The binder covers a patch of a putative AsnC-family transcriptional regulator from Pseudomonadota where an exposed β-strand runs beside a helix bearing both acidic and nonpolar side chains. The starting design, a 63-residue minibinder, pairs its first strand with that target strand and rests its helix alongside.

Target sequence: MTDAIDQLLINALMEDSRRSLKALAQISGLSAPSVSERLRRLEERGVLRGYTVEVDPRSFGYQLQAIVRIRPLPGQLQEVERQIVAIPEFTECDKVTGEDCFIARLHVRSMEQLDTLLDRLNVLAETNTAIIKKTPVKRRLPPME

Starting binder: RRRTITVTFDDGDEESARLLAQFLRWARRKIRRLRRSGRRFRYRSTITRSGSSTTYSYTFYFD

A model of the two together, with the target as the first chain:
Amino acid sequence: MTDAIDQLLINALMEDSRRSLKALAQISGLSAPSVSERLRRLEERGVLRGYTVEVDPRSFGYQLQAIVRIRPLPGQLQEVERQIVAIPEFTECDKVTGEDCFIARLHVRSMEQLDTLLDRLNVLAETNTAIIKKTPVKRRLPPME
Amino acid sequence: RRRTITVTFDDGDEESARLLAQFLRWARRKIRRLRRSGRRFRYRSTITRSGSSTTYSYTFYFD
């Protein structure tokens, strides 16, 4: 169970994961050892799963993004999943209920690259692709309360 | 088997216009390549207007 101090620490790290124990102690009103112990318990319980960096794929030429709905042909569910996992240009993929379907985010450098990648899937699946024109909300934590 | 690709253009939005131009150039090249290859295929395209947005969609059917 997380309390108000835990939530304050989580918010502070989500704003800037490079914040020091000293900075977190100042924000929370706790000692640095107390903050360190709280973070350790949050990690042990799996509430804090890790620290990472965000990188802009456009810096590496990935100027196009698409949402791809992928419907495997009958009997092909496992093989399609395996192929999606094996294509690193898919940066996210969910298998959704209701239609036996995958919804994935794809980053490519050109329409030609997109076409090539989808051709590989079309052997085993039908696809419906929408080119992303903007992303008004980037991945974020939903409300803790 | 089918494969649909869709892009939406918003009036006055330079980024969506750029995406549309890219998409249409690709679609024309794709159709030319498929015809030259002799591969059996069909395609359909649609244009749908809703408010200030226009959606272009190409669906390819392969036997």

Nothing here is measured in the lab: the structures are predicted, and each effect is judged by a computed score for the interface. Each variant is compared with the parent, the best design up to that point.

The first variant combines Leu19→Trp, Gln22→Val and Lys30→Tyr on the binder's helix. In the parent, Leu19 touches target Ile131 and Lys133, Gln22 grazes target Leu64 and Met111, and Lys30 forms salt bridges with target Asp115 and Asp119. Predicted binding is much weaker. Trp19 lies against target Gln63 and Leu64, Val22 meets Met111, and Tyr30 touches Asp115 without the salt bridges. Lost charge pairing may contribute, though no mutation is isolated.

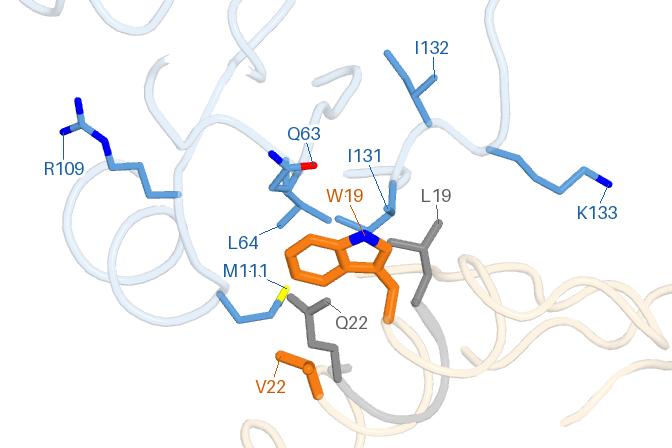
Leu19→Trp and Gln22→Val near target Gln63, Leu64, Met111 and Ile131, with old side chains gray, new ones orange and target residues blue. In every panel, a dashed line is a polar contact in that particular model; the text counts only contacts that most of the models share.

Val7→Asn alters a strand residue resting on target Ile131, while Arg29→Lys and Lys30→Tyr alter the helix residues paired with target Glu112, Asp115 and Asp119. This variant is far inferior by the score. Asn7 still meets Ile131 and Lys29 still pairs with Glu112, but Tyr30 forms no salt bridge. Both the missing charge and an amide against a nonpolar side chain are plausible costs.

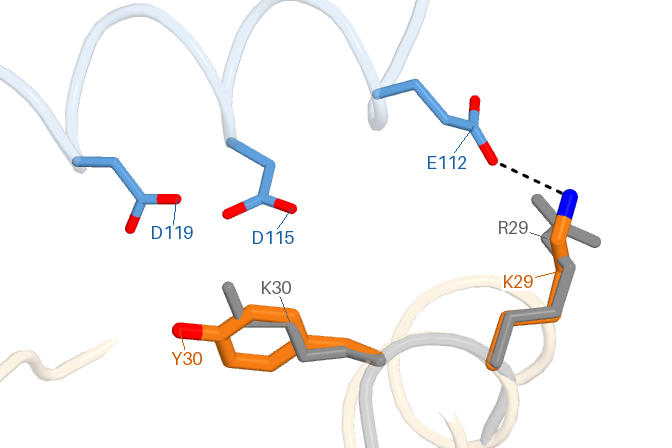
Lys30→Tyr and Arg29→Lys with target Glu112, Asp115 and Asp119.

At the start of the binder's strand, Arg1→Thr replaces a residue that touches target Leu73 and Val123 and hydrogen-bonds to the backbone of target Asn122. Predicted binding is about the same, and the parent stays. Thr1 keeps the Leu73 contact and the hydrogen bond, suggesting that a long, charged side chain is dispensable here.

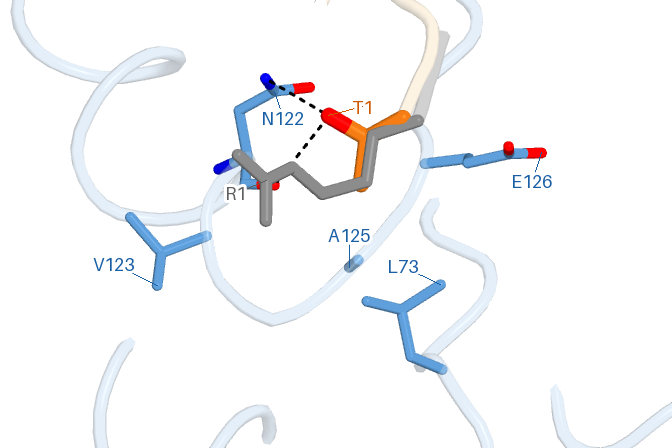
Arg1→Thr beside target Leu73, Asn122 and Val123.

Arg29→Leu removes the helix charge that pairs with target Glu112. The mutation is computed to be roughly neutral and is not kept. Leu29 has no lasting contact with the target, so this salt bridge probably adds little.

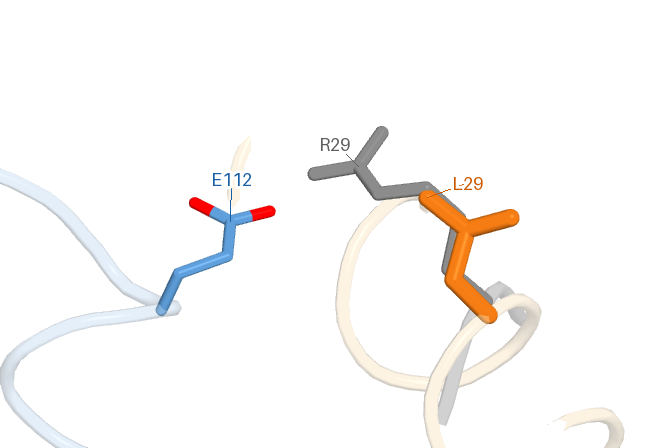
Arg29→Leu with target Glu112.

Arg1→Leu puts a purely nonpolar side chain where arginine meets target Leu73, Val123 and Asn122. The score hardly moves, and the parent is retained. Leu1 still touches Leu73 and Val123, but the hydrogen bond to Asn122 goes, as does one from binder Arg2 to target Glu126. The strand's tip appears tolerant.

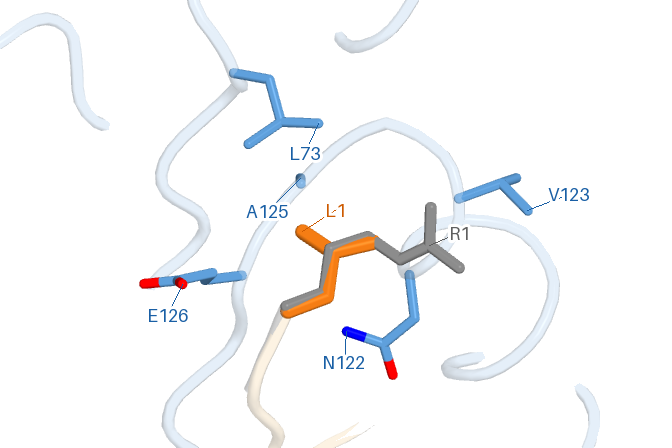
Arg1→Leu among target Leu73, Asn122, Val123 and Glu126.

Val7→Tyr enlarges the strand residue that sits on target Ile131. It is expected to hurt. Tyr7 finds no steady partner, and although binder Phe23 now reaches target Met111, the strand's first two residues lose hydrogen bonds to target Asn122 and Glu126. The ring may be too large for a spot that suits compact, nonpolar valine.

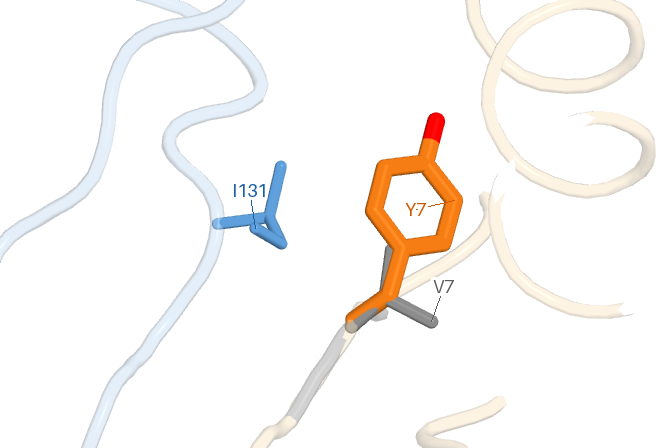
Val7→Tyr next to target Ile131.

Arg1→Leu returns with Leu19→Tyr and Lys30→Glu. In the parent, Arg1 lies by target Leu73, Leu19 by target Ile131 and Lys133, and Lys30 by target Asp115 and Asp119. The combination is computed to be highly unfavorable. The binder cannot be placed reliably, so there are no new contacts to read. Arg1→Leu is neutral alone, which casts suspicion on the other two; glutamate facing two aspartates would be expected to repel them.

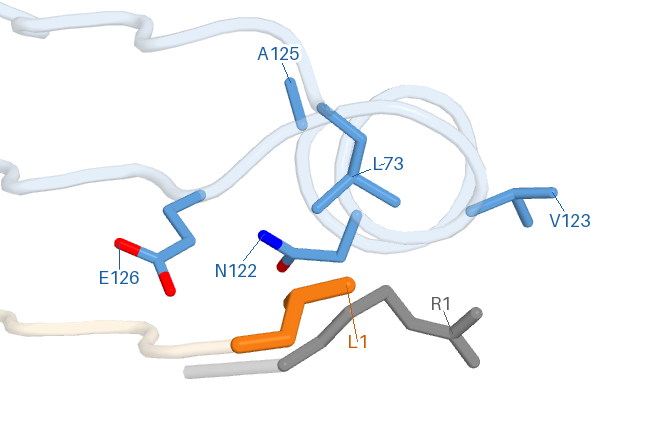
Arg1→Leu with target Leu73, Asn122 and Val123.

Ile5→Asn makes a mid-strand residue polar where it lies against target Thr129 and Ile131. Predicted binding is far weaker. The binder shifts, Asn5 hydrogen-bonds to target Asn122 and Thr127, and binder Thr6 now pairs with Thr127. The new bonds apparently fail to replace a nonpolar contact that helps keep the strands aligned.

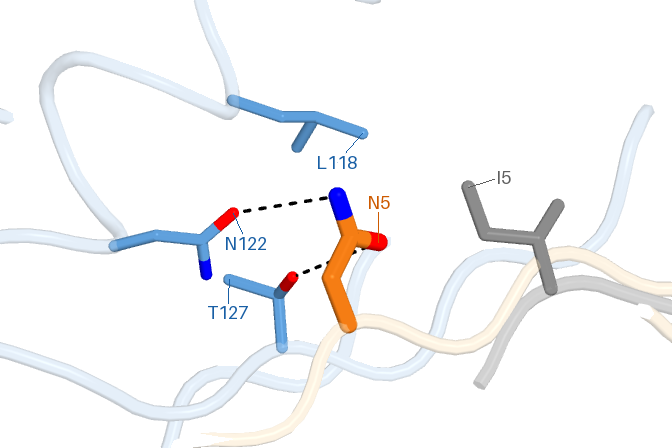
Ile5→Asn near target Leu118, Asn122 and Thr127, with the old binder laid onto the new pose.

Leu19→Arg brings a charge to the helix position touching target Ile131 and Lys133. The variant is level with the parent by the score and is not adopted. Arg19 lies along target Leu64 and Lys133 and hydrogen-bonds to the latter's backbone. Its flexible stem and polar tip may make up for the lost leucine contact.

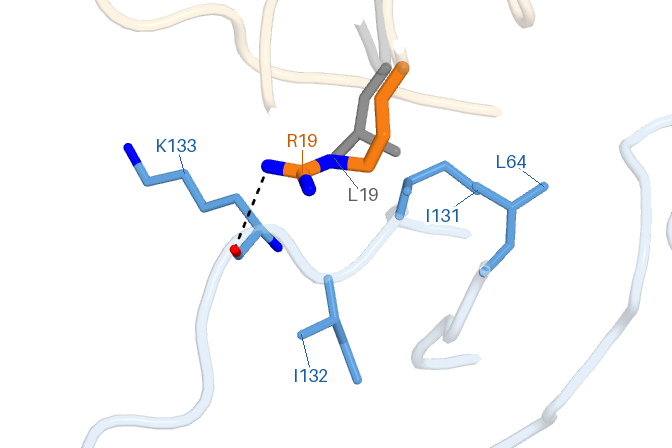
Leu19→Arg with target Leu64, Ile131, Ile132 and Lys133.

Val7→Leu changes the contact with target Ile131, while Gln22→Trp and Phe23→Val change helix residues that only brush target Met111 and, for Gln22, Leu64. Together they are expected to hurt badly. Leu7 moves to target Thr129, Trp22 meets target Gln63 and Leu64, and Val23 touches Met111, while the strand's tip loses contacts with target Leu73 and Glu126. Added bulk may disturb the strand's seating, but the blame cannot be divided.

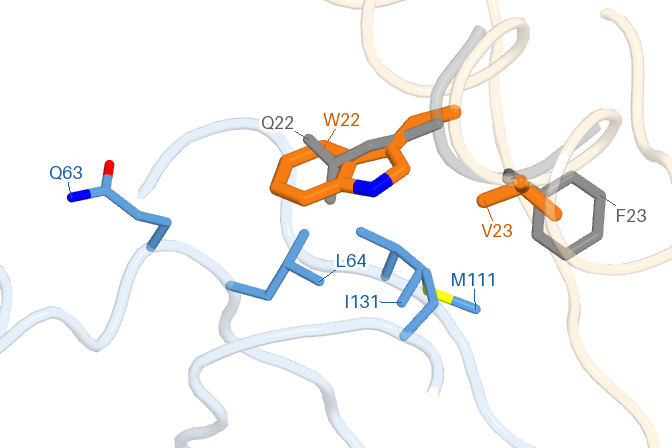
Gln22→Trp and Phe23→Val near target Gln63, Leu64 and Met111.

Arg1→Ile and Arg2→Glu replace strand residues that contact target Leu73, Asn122, Val123, Glu126 and Thr127, and Trp26→Leu shrinks a helix residue covering target Met111, Glu112 and Asp115. By the score, the result is greatly inferior. Leu26 keeps those three neighbors, but the binder shifts, its first two residues merely skim Leu73, and Arg3 loses its salt bridges to target Asp115 and Asp119. Repulsion between Glu2 and target Glu126 is one possible cause.

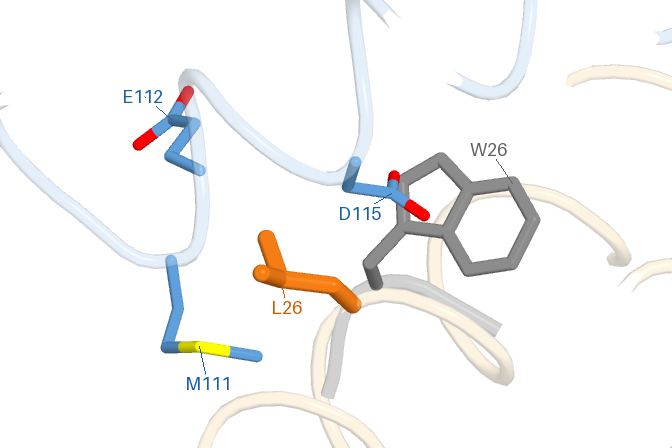
Trp26→Leu with target Met111, Glu112 and Asp115, the old binder overlaid on the new pose.

Ser16→Thr adds a methyl group to a helix residue with no steady target contact. Predicted binding is stronger, and this variant becomes the parent. Thr16 reaches target Lys133, and the binder shifts, bringing Arg3 to target Leu73 and Asn122 while Arg1 and Arg2 give up hydrogen bonds. The added contact may explain the gain, though the rearrangement makes that uncertain.

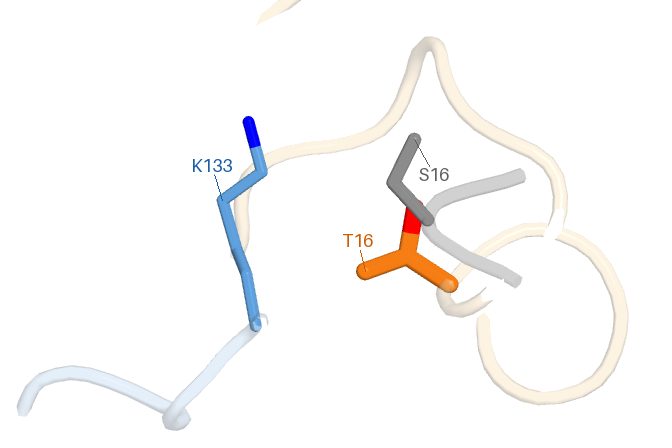
Ser16→Thr beside target Lys133.

Arg3→Met takes the charge off the strand residue that now touches target Leu73 and hydrogen-bonds to the backbone of target Asn122. The mutation is computed to be favorable and is carried forward. With another shift, Met3 settles against target Leu118, Asp119 and Asn122, and binder Arg1 and Arg2 regain hydrogen bonds to Asn122 and Glu126. A flexible, nonpolar side chain probably suits the surface around Leu118.

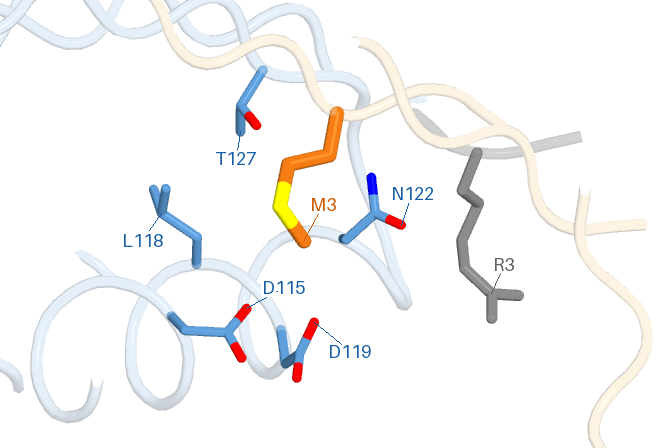
Arg3→Met near target Leu118, Asp119 and Asn122, with the old binder superimposed on the new pose.

Arg1→His, Thr8→Ser and Asp10→Glu all lie along the strand. Arg1 touches target Leu73, Asn122 and Val123, Thr8 grazes target Lys133, and Asp10 forms a salt bridge with that lysine. The variant is inferior by the score. His1 meets Leu73 and target Glu126, Ser8 touches Lys133, and Glu10 keeps the salt bridge. Binder Met3 and Trp26 lose touch with target Asp119 and Glu112, respectively, but the contacts offer no clear explanation.

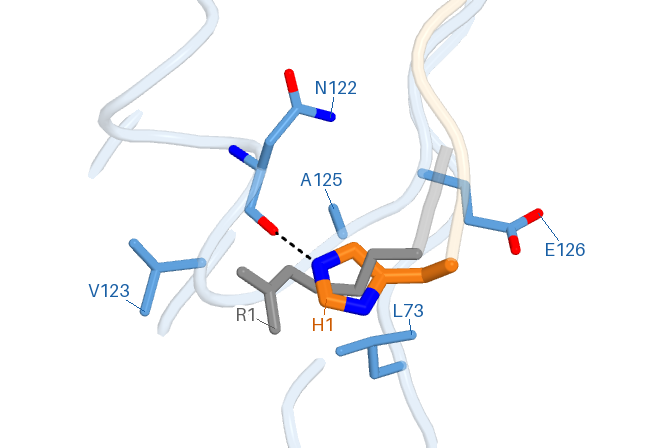
Arg1→His among target Leu73, Asn122, Val123 and Glu126.

The next variant carries Thr4→Ile, Ile5→Val and Leu19→Gln. Thr4 pairs with the target strand and touches its Asn128, Ile5 rests on target Leu118 and Thr129, and Leu19 on target Ile131. The set is expected to help, and all three enter the parent. Ile4 preserves the threonine's contacts, Val5 keeps Thr129, and Gln19 stays on Ile131 while adding a hydrogen bond to the backbone of target Ile132. That bond and the strand-favoring, β-branched side chains may contribute, but none can be credited alone.

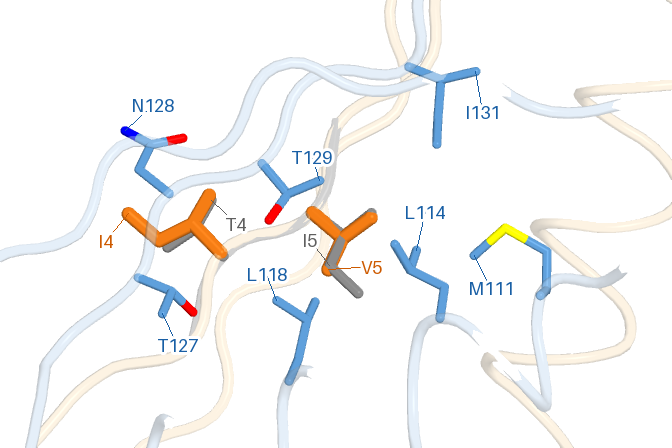
Thr4→Ile and Ile5→Val with target Leu118, Thr127, Asn128 and Thr129.

Thr6→Ser trims a strand residue whose backbone hydrogen-bonds to target Thr129 and Ile131. Predicted binding is essentially unchanged, so the parent stands. Ser6 makes the same bonds, although binder Gln19 slips off Ile131. The backbone seems to do the work here.

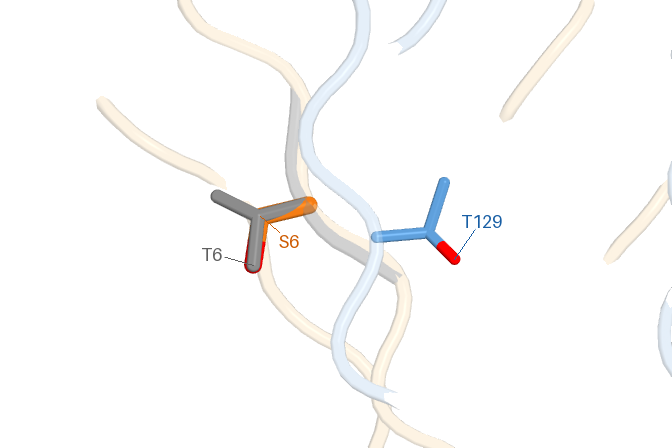
Thr6→Ser next to target Thr129.

Thr6→Ser, at the same backbone-paired position, is now joined by Glu14→Pro and Ser37→Arg, at helix positions with no regular target contact. The computed effect is about neutral, and none is kept. Ser6 holds its pairing, while Pro14 and Arg37 stay clear of the target, which probably explains the tolerance.

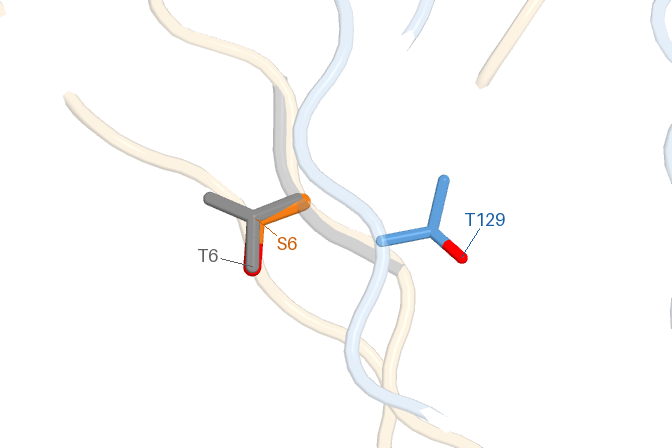
Thr6→Ser in the triple variant, with target Thr129.

Arg2→Gln and Glu15→Trp replace residues that form salt bridges with target Glu126 and Arg58, respectively, and Phe23→Trp enlarges one that skims target Met111. Predicted binding is much weaker. Gln2 keeps its backbone bonds and Trp23 rests on Met111, but both salt bridges vanish, and binder Thr16 and Gln19 lose their hold on target Ile131 to Lys133. Lost charge pairs or a helix nudged by larger rings could be responsible.

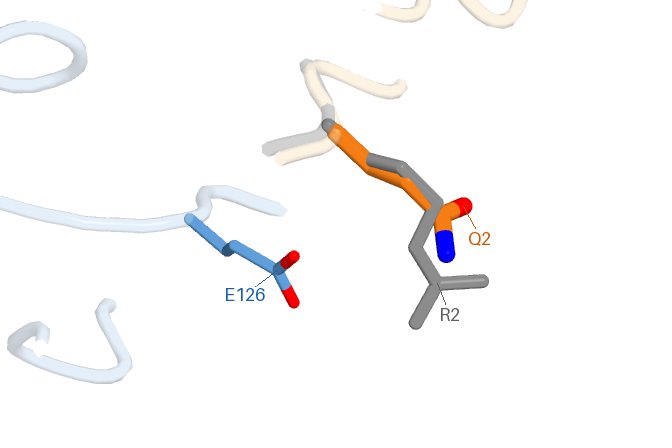
Arg2→Gln with target Glu126.

Ala27→Gly removes a methyl group from a helix position that makes no steady contact with the target. The score is much the same, and alanine stays. Gly27 has no lasting contact either, so any cost to helix stability apparently does not reach the modelled interface.

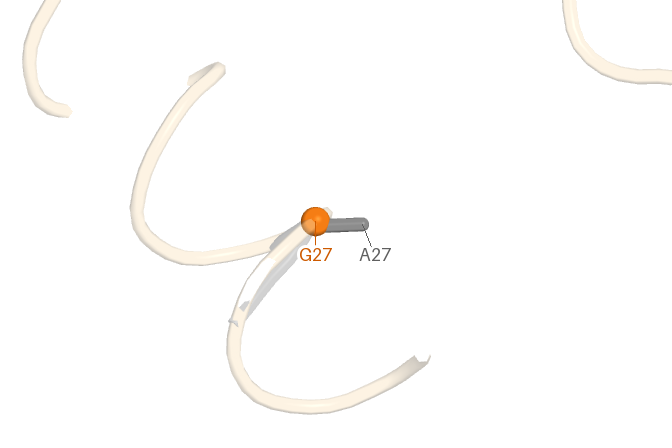
Ala27→Gly, with no target residue close enough to draw.

The best design carries Arg3→Met, Thr4→Ile, Ile5→Val, Ser16→Thr and Leu19→Gln. It is far superior to the start by the score, and its interface is predicted with confidence.

Final binder: RRMIVTVTFDDGDEETARQLAQFLRWARRKIRRLRRSGRRFRYRSTITRSGSSTTYSYTFYFD

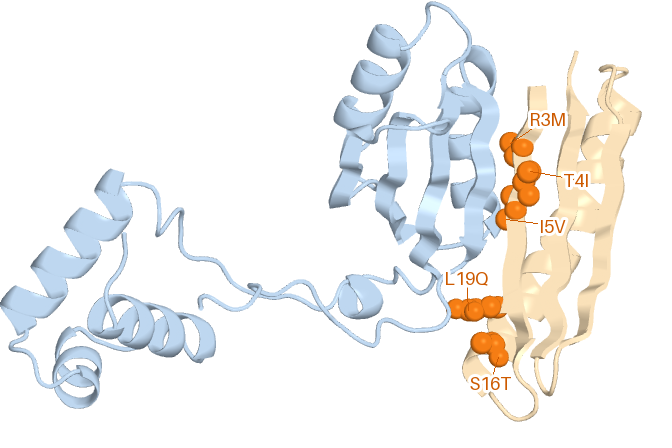
The final complex, with the target pale blue, the binder pale orange and side chains that differ from the start as orange spheres.

The predictions favor a binder that pairs with target Thr127, Thr129 and Ile131 through the backbone of positions 2, 4 and 6. The side chains between and beside them do best when nonpolar: methionine at 3 against target Leu118, valine or isoleucine at 5, and compact valine at 7 against Ile131. Near the target's Ile132–Lys133 loop, the favored design has an acid at 10, threonine at 16 and a flexible hydrogen-bonding residue at 19. It also keeps Trp26 on target Met111 and Asp115, Lys30 and Arg33 facing the target's acidic helix, and Arg2 and Glu15 paired with target Glu126 and Arg58, though none of these is tested alone.

Binder positions 1, 6, 27 and 29 tolerate the single mutations tried. The clearest things to avoid are asparagine at 5 and tyrosine at 7. Large aromatic rings at 15, 19 or 22 and loss of the positive charge at 2 or 30 also accompany much weaker predicted binding, but only in variants with several mutations.